The target is an N-acetyltransferase from Eggerthellaceae.

Target sequence: MGNVKGVELREVTPSDVDRIYGWVIKPWYVNEFAGNAIPTPETHRAYFDNVFKSGACYLAVEYDGVHIGCAGVKYIENGHGEGWWYIGDESMRGRGIGSALIAQLVNYAELELGLSSMHAYVLETNIACRRALEKNDFVLGSGKFGKLKNVQSVRYDLDFALKHGKKCSSSA

Starting nanobody, numbered sequentially along the chain: QVQLQESGGGLVQPGGSLRLSCAASGSVSSIKAMGWYRQPPGKQREWVATITRKGIINYADSVKGRFAISRDNAKNTVYLQMNDLKPEDTAVYYCNARSYTEQSWGQGTQVTVSS

This is the structural model for those sequences.
């Protein structure tokens, strides 16, 4: 996997499971990722056993070799998927890492998973995340809206062929 | 820099077959995925199929079961076997190669499916 501003993605392994547990039990994770149920160690382990068995796209985000978060692509069909991510290490937030993480997830989806497009949902009020998506050429779409803790989500879309504007359109 | 040369386009009747080829040259070791796009008359370019360096293959829903993408690593060439062609498959077909830092496009090859 390539390196963008010190950010790399790799597949999660069983040795990551405890570190991830430490993130997903935090209030910020529960509030943002649509869960009121905090996982127990047992349900968390069972969840990752299924990830490993199924081969689902669940990636560890590393910054300068340190595991700081997770990312993935779900609902893959017809060359398209739904991207998701978070920075679990709170000390790494607000440092521009989110934009690099999104860029690497797009690269992974395109180059390792062979996808042609991706969408993502983000809370309407998460301005930093929305700006990071826009920096990566995602466009606000007419996706569904939902409420989580009285905050609506919006959908962003990216067609990988149109990334970086019309560089390839000279063949028109 | 990667250069791409498509070949194999032409005129064919509905139900017929064509095989497109795309030969890559230049800095080919950087290529992580190759694929095919097409631009039907008066429409925007649309994705058709992709094959990654690891051999993962994806198809657009409209061509699944009729088109097959494959790769010959020794020749740095990707193929698109198109079977059971339909008038709506009429388009300029473009080869695309991608790496972490750039993408490259061929000049296109015309496929016309006409009764």
């Amino acid at each position: 996997m390539g390196n963008v501003k010190g950010v790399e993605l790799r597949e999660v392994t069983p040795s990551d499971v405890d570190r991830i547990y430490g993130w997903v039990i935090k209030p910020w994770y529960v509030n943002e990722f649509a869960g009121n149920a905090i996982p127990t160690p047992e349900t968390h382990r069972a969840y990752f056993d299924n990830v490993f068995k199924s081969g689902a796209c669940y990636l560890a985000v590393e910054y300068d070799g340190v595991h700081i978060g997770c990312a993935g692509v779900k609902y893959i069909e017809n060359g398209h998927g739904e991207g998701w991510w978070y920075i679990g290490d709170e000390s790494m937030r607000g440092r521009g890492i989110g934009s690099a993480l999104i860029a690497q997830l797009v690269n992974y989806a395109e180059l390792e998973l062979g996808l042609s497009s991706m969408h993502a949902y983000v809370l309407e009020t998460n301005i930093a995340c929305r700006r990071a998506l826009e920096k990566n050429d995602f466009v606000l779409g007419s996706g569904k809206f939902g409420k989580l803790k009285n905050v609506q989500s919006v959908r962003y879309d990216l067609d990988f062929a149109l990334k970086h504007g019309k560089k390839c359109s000279s063949s028109a | 820099q990667v250069q791409l040369q498509e070949s194999g386009g032409g005129l064919v009747q509905p139900g017929g077959s064509l095989r497109l080829s795309c030969a890559a040259s230049g800095s080919v070791s950087s290529i992580k995925a190759m694929g095919w796009y097409r631009q039907p008359p008066g429409k925007q370019r649309e994705w058709v199929a992709t094959i990654t360096r690891k051999g993962i293959i994806n198809y657009a829903d409209s061509v699944k079961g009729r088109f097959a993408i494959s790769r010959d690593n020794a020749k740095n060439t990707v193929y698109l076997q198109m079977n059971d062609l339909k008038p709506e498959d009429t388009a300029v077909y473009y080869c695309n190669a991608r790496s972490y830092t750039e993408q490259s496009w061929g000049q296109g090859t015309q496929v016309t499916v006409s009764s």

All structures and binding outcomes here are computed predictions, with no experimental measurements behind them.

## Step 1: T52N

T52N, in the binder's CDR2, ranks far lower than the starting design. The threonine only grazes target L111 through G114, where a helix runs out into a loop, yet with asparagine the complex can no longer be modelled with confidence. Light contact evidently need not mean freedom to mutate, and T52 stays.

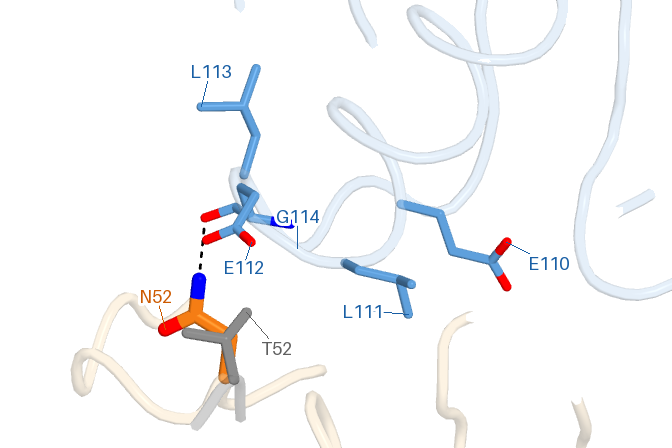
T52N beside target E110 to G114, with the old side chain in gray, the new one in orange and target residues in blue. Each close-up shows one of several predicted models, with close polar atoms joined by dashes; a bond that most other predictions lack is treated as absent in the text.

## Step 2: I56P

Also in CDR2, I56P is computed to be unfavorable. Isoleucine skims target E112 and L113, whereas proline rests against L113, and binder K54 and Q103 pick up packing with target E112 and H164. These gains don't explain the decline; proline's constraint on the backbone may be the cost. The starting design remains the best so far.

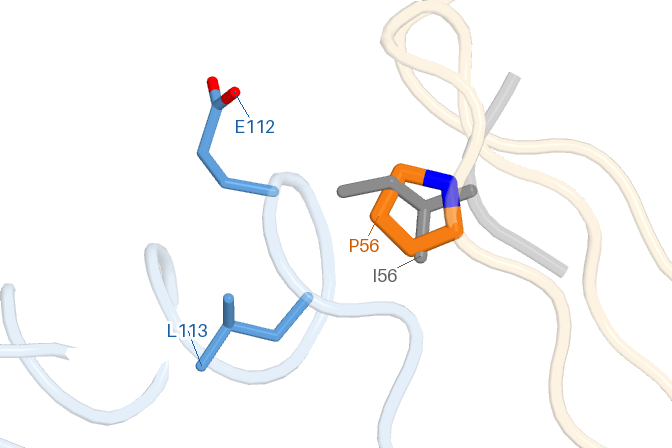
I56P next to target E112 and L113.

## Step 3: T101E

The CDR3 mutation T101E ranks higher and is carried forward in the best design so far. Neither threonine nor glutamate holds a lasting contact with the target, so the contacts offer no explanation. An effect on the loop's shape or overall charge is possible.

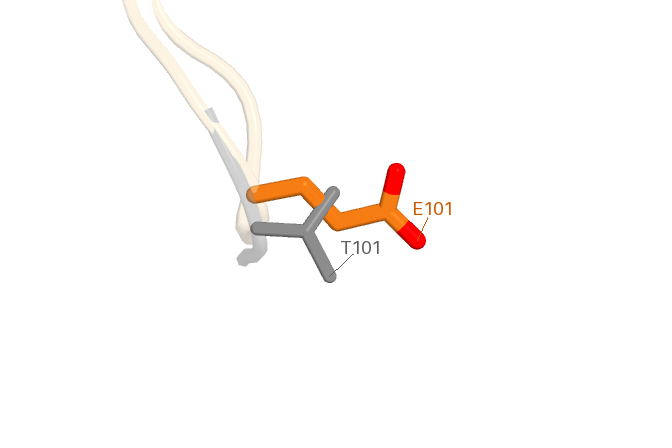
T101E, with no target residue near enough to be drawn.

## Step 4: T52M

Back in CDR2, T52M is computed to be strongly unfavorable and is dropped. Threonine brushes target E110, L111, L113 and G114, while methionine leaves the binder without a reliable placement. A flexible hydrophobic chain thus fails as the polar amide did, which suggests a problem of fit.

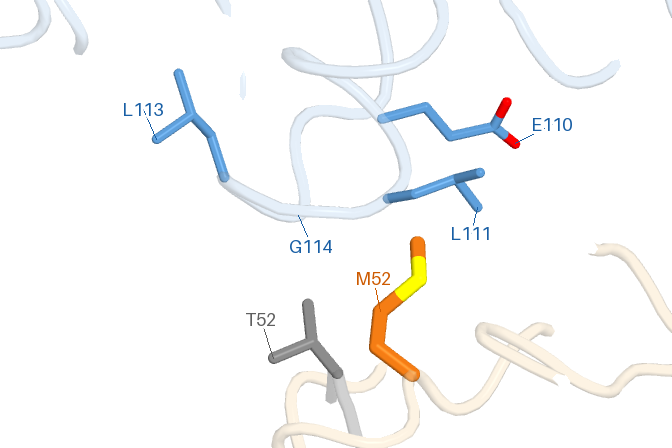
T52M near target E110, L111, L113 and G114.

## Step 5: R98Y

R98Y, in CDR3, ranks far below the best design so far. The arginine lies against target E110, forms a salt bridge with it and hydrogen-bonds to the backbone of target F160. With tyrosine, no dependable complex emerges. This mutation removes a charge and adds a rigid ring at once, so either could be responsible. R98 is kept.

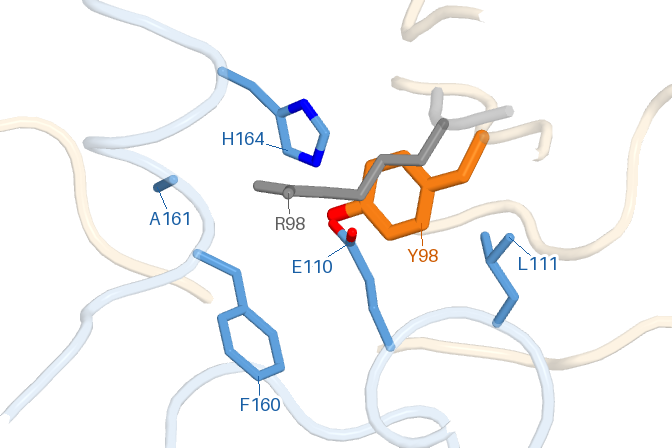
R98Y among target E110, L111, F160, A161 and H164.

## Step 6: T52R

Arginine at CDR2 position 52, T52R, also ranks far lower and is discarded. A positive charge might seem suited to the nearby target E110, but threonine's glancing contacts give way to a complex too uncertain to interpret. The long side chain probably has nowhere to go.

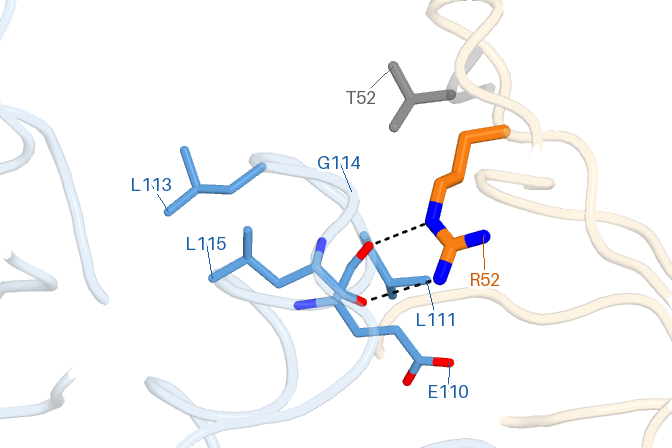
T52R alongside target E110, L111 and L113 to L115.

## Step 7: A33P

In CDR1, A33P leaves the ranking essentially unchanged. Alanine hardly reaches target E110 and L111, while proline settles against L111. The salt bridge to target E112 passes from binder K54 to K32, and binder R98 loses its hydrogen bond to target F160, as W105 loses its packing with target A161. Gains and losses appear to cancel, and the mutation is not adopted.

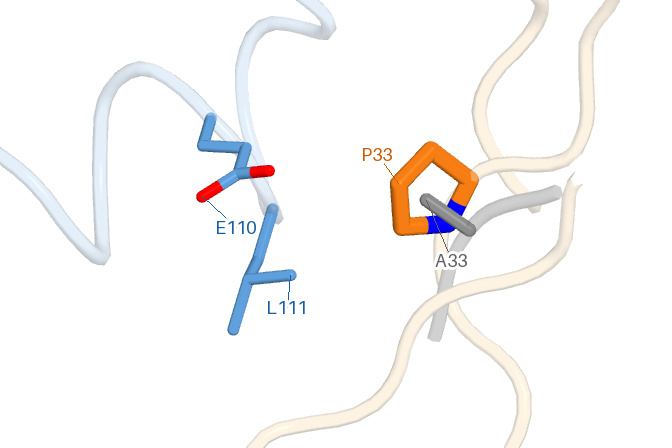
A33P facing target E110 and L111.

## Step 8: N58D

N58D, in CDR2, is computed to be highly unfavorable, so N58 stays. Asparagine sits against target G79 and hydrogen-bonds to the backbone of target L113 and G114; aspartate makes only faint contact with L113 through L115. Unlike the amide, a carboxylate cannot donate hydrogen bonds to backbone carbonyls, which probably matters here.

Binder K64 also loses its hydrogen bond to target N78, and binder D61 comes close to the like-charged target E77. New contacts from binder T52 to target L111 and from the D61 backbone to N78 do not compensate.

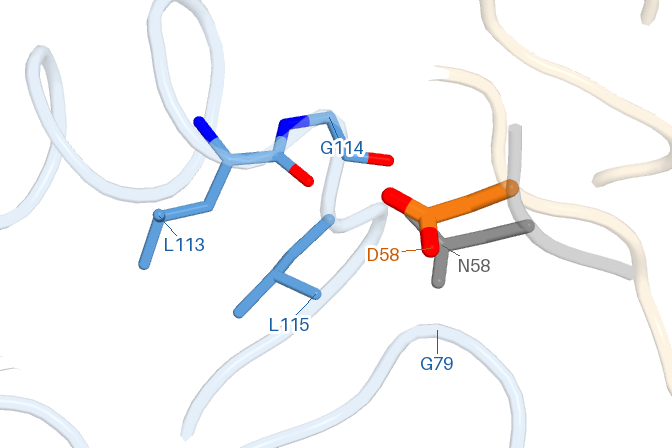
N58D against target G79 and L113 to L115.

## Step 9: R98N

With R98N in CDR3, the design ranks about level with the best so far, which keeps its arginine. Asparagine still lies against target E110 but gives up the salt bridge and the hydrogen bond to target F160. Those interactions therefore look dispensable, and tyrosine's failure more likely came from its bulky ring than from the lost charge.

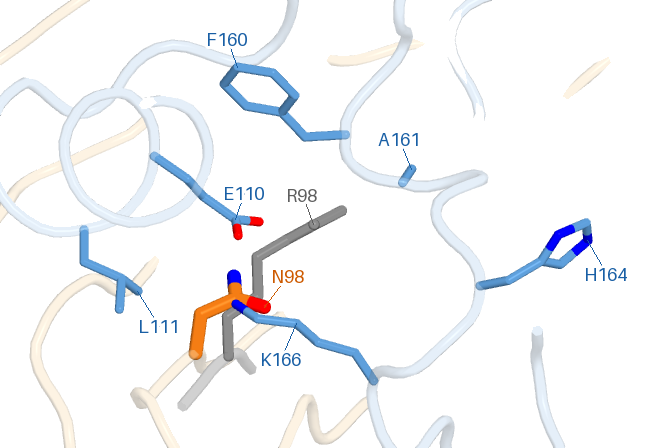
R98N near target E110, F160, H164 and K166.

## Step 10: T52Q

The CDR2 mutation T52Q ranks much lower and is set aside. In place of threonine's light touch on the end of the target helix, glutamine yields no trustworthy binding mode. Like asparagine, methionine and arginine, it extends farther than threonine, pointing again to limited room.

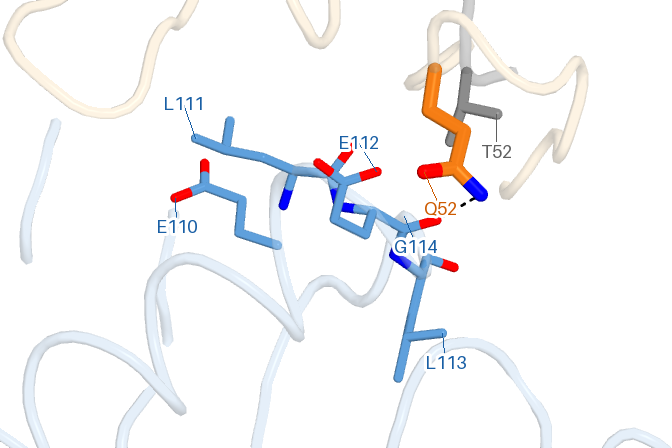
T52Q beside target E110 to G114.

## Step 11: N58Y

Tyrosine at CDR2 position 58, N58Y, is computed to be very unfavorable and is not kept. The ring spreads over target I76, G79, G114 and L115 and retains a hydrogen bond to the L113 backbone, but asparagine's bond to G114 is gone. Binder K32 gains a salt bridge to target E112 and W47 a hydrogen bond to target S116, while D61 loses its packing with target N78 and R98 its bond to target F160.

Both replacements of N58 break the bond to G114, so the amide's exact geometry seems worth more than extra surface.

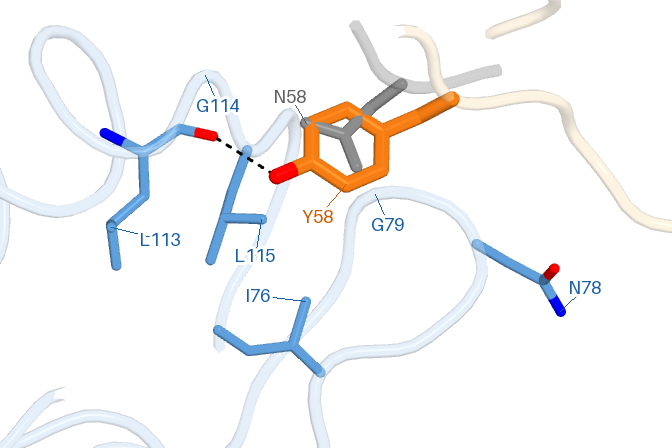
N58Y among target I76, N78, G79 and L113 to L115.

## Step 12: T52I

T52I ranks well below the best design so far, a large drop that leaves this CDR2 threonine in place. Isoleucine presses on target L111, E112 and G114, where threonine made only slight contact, but the binder moves. Its W47 leaves target N78 and G79, and its T50 leaves G114. New contacts form elsewhere, including binder R45 with target C168, yet even this modest enlargement appears to push CDR2 and the adjoining framework off their site.

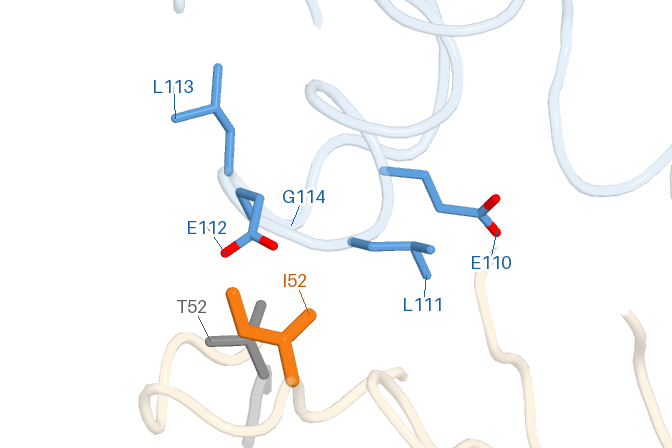
T52I against target E110 to G114.

## Step 13: T52Y

At the same CDR2 position, T52Y is computed to be strongly unfavorable and is rejected. Tyrosine engages far more than threonine did, hydrogen-bonding to target E110 and lying against E110, L111 and G114. Again the binder is displaced: its W47 trades target N78 and G79 for A161, which its Y37 no longer touches. Good local contacts seem to come at the expense of the overall fit.

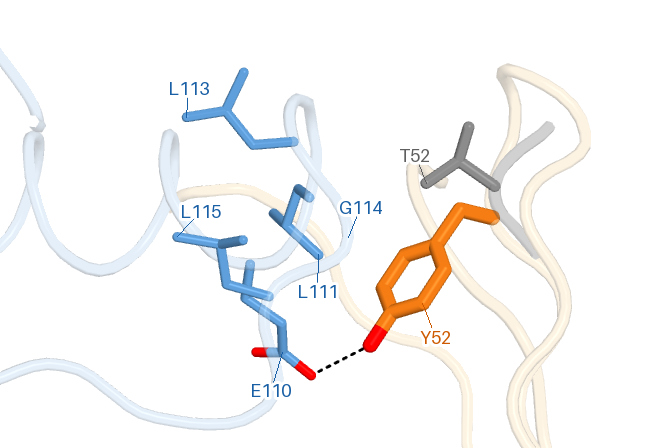
T52Y with target E110, L111 and L113 to L115.

## Step 14: K54L

K54L, in CDR2, ranks far lower, and the lysine is retained. It forms a salt bridge with target E112, whereas leucine finds no stable partner. A positive charge beside this acidic residue appears valuable. A33P lost the same bridge without penalty, but there binder K32 took it over.

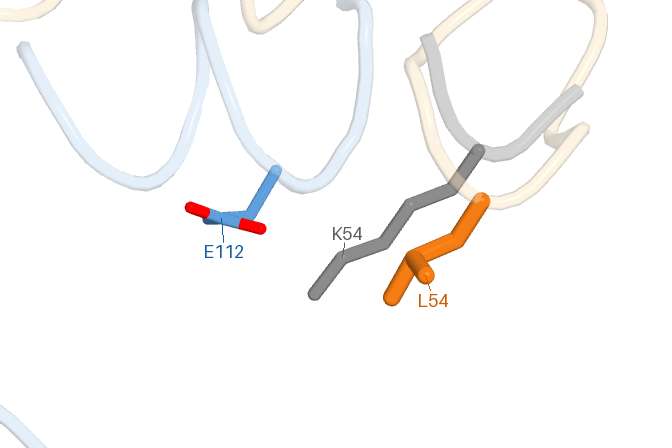
K54L opposite target E112.

## Step 15: K32V

The CDR1 mutation K32V is computed to be highly unfavorable and goes no further. Lysine lies against target L111, and with valine the binder has no convincing position on the target. Valine is hydrophobic but probably too short to replace lysine's long aliphatic stem, and it cannot pair with target E112 as K32 does in several variants.

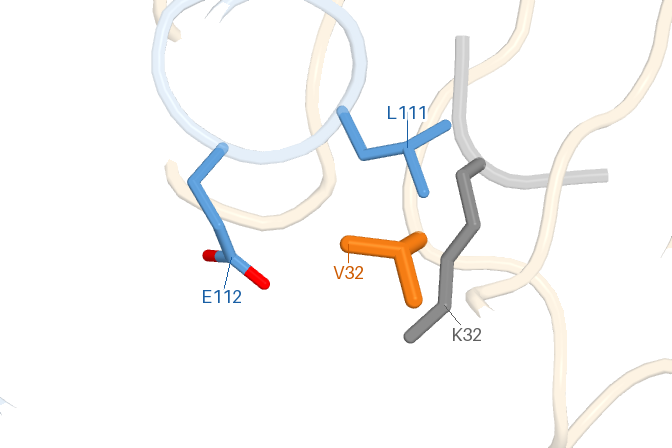
K32V near target L111 and E112.

## Step 16: T50Q

T50Q, in CDR2, falls far lower in the ranking, so T50 stays. Threonine fits against target G114; glutamine merely grazes target E110 in a repositioned complex. Much as with T52Y, binder W47 moves from target N78 and G79 to A161, and Y37 loses A161. Binder I56 now meets G114. The close approach that a glycine allows probably leaves no space for the longer side chain.

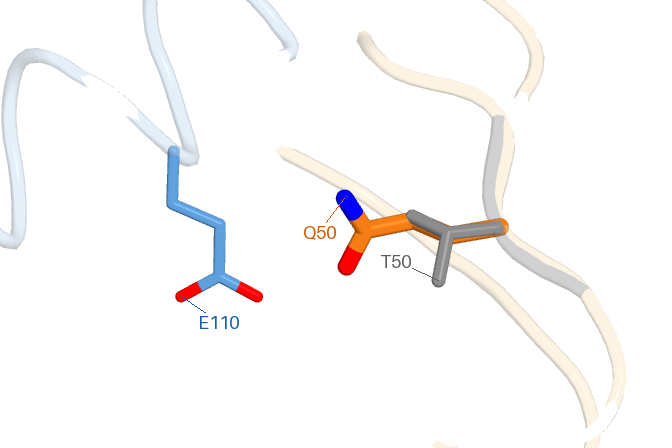
T50Q near target E110, with the old binder superimposed on the new pose.

## Step 17: A33V

A33V, in CDR1, is computed to be favorable and joins T101E in the best design so far. Valine packs against target L111, which alanine scarcely reached. Binder K32 gains a salt bridge to target E112, T50 exchanges packing on target G114 for a hydrogen bond to its backbone, and the backbone of binder L4 bonds to target S171.

Proline also reached L111 and brought the K32 bridge. Valine's advantage may be that it does so while preserving the contacts of binder K54, R98 and W105.

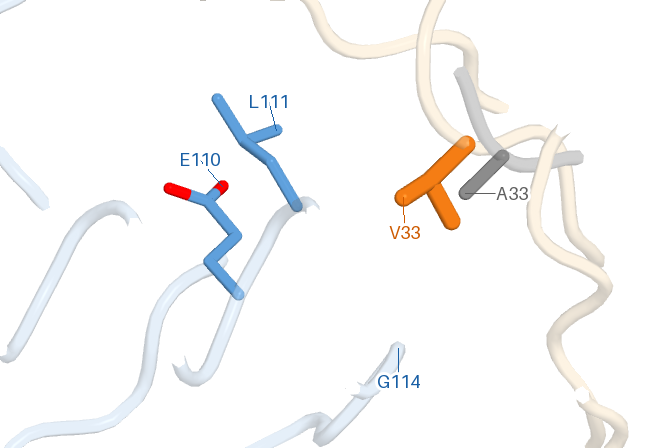
A33V with target E110, L111 and G114.

## Step 18: Y100G

Y100G, in CDR3, ranks about the same and is not adopted. Tyrosine lies across target N107 and L111 and hydrogen-bonds to E112; glycine only skims L111 and H164. The binder shifts, its Q103 meets target H164, and its L4, S99 and E101 lose backbone hydrogen bonds to target S171, K166 and K167. The contacts don't explain why so much can go at no apparent cost.

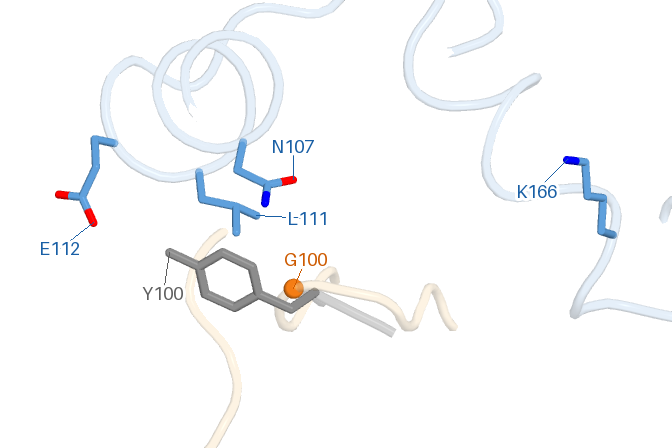
Y100G near target N107, L111, E112 and K166.

## What the target wants

The best design overall carries A33V and T101E, ranks far higher than the start and has a confidently predicted interface.

Final sequence: QVQLQESGGGLVQPGGSLRLSCAASGSVSSIKVMGWYRQPPGKQREWVATITRKGIINYADSVKGRFAISRDNAKNTVYLQMNDLKPEDTAVYYCNARSYEEQSWGQGTQVTVSS

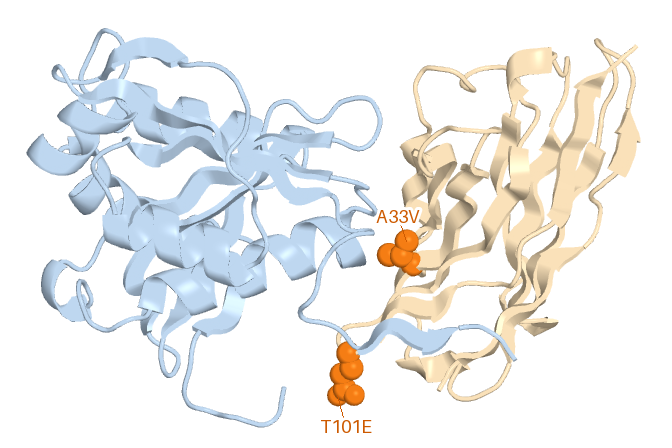
The final complex, with the target in pale blue, the binder in pale orange and the side chains that differ from the start as orange spheres.

The predictions favor a close fit around target E110 to G114. On the binder, that means small threonines at 50 and 52, asparagine at 58 to bond with the L113 and G114 backbone, valine at 33 against L111, and lysines at 32 and 54 to meet E112. Glutamate is preferred to threonine at 101 for unclear reasons, while the side-chain contacts of R98 and Y100 look replaceable.

On either side, binder W47, D61 and K64 meet the target loop at N78, Y37 and W105 cover target A161, and backbone hydrogen bonds from CDR3 and W105 run along target K166 to S171. The framework residues were not mutated, so their individual worth is unknown.

The predictions disfavor larger side chains at 50 or 52, aspartate or tyrosine at 58, tyrosine at 98, proline at 56, and short hydrophobic replacements for either lysine. Extra contact at one residue is a poor trade when it moves the rest of the binder off its site.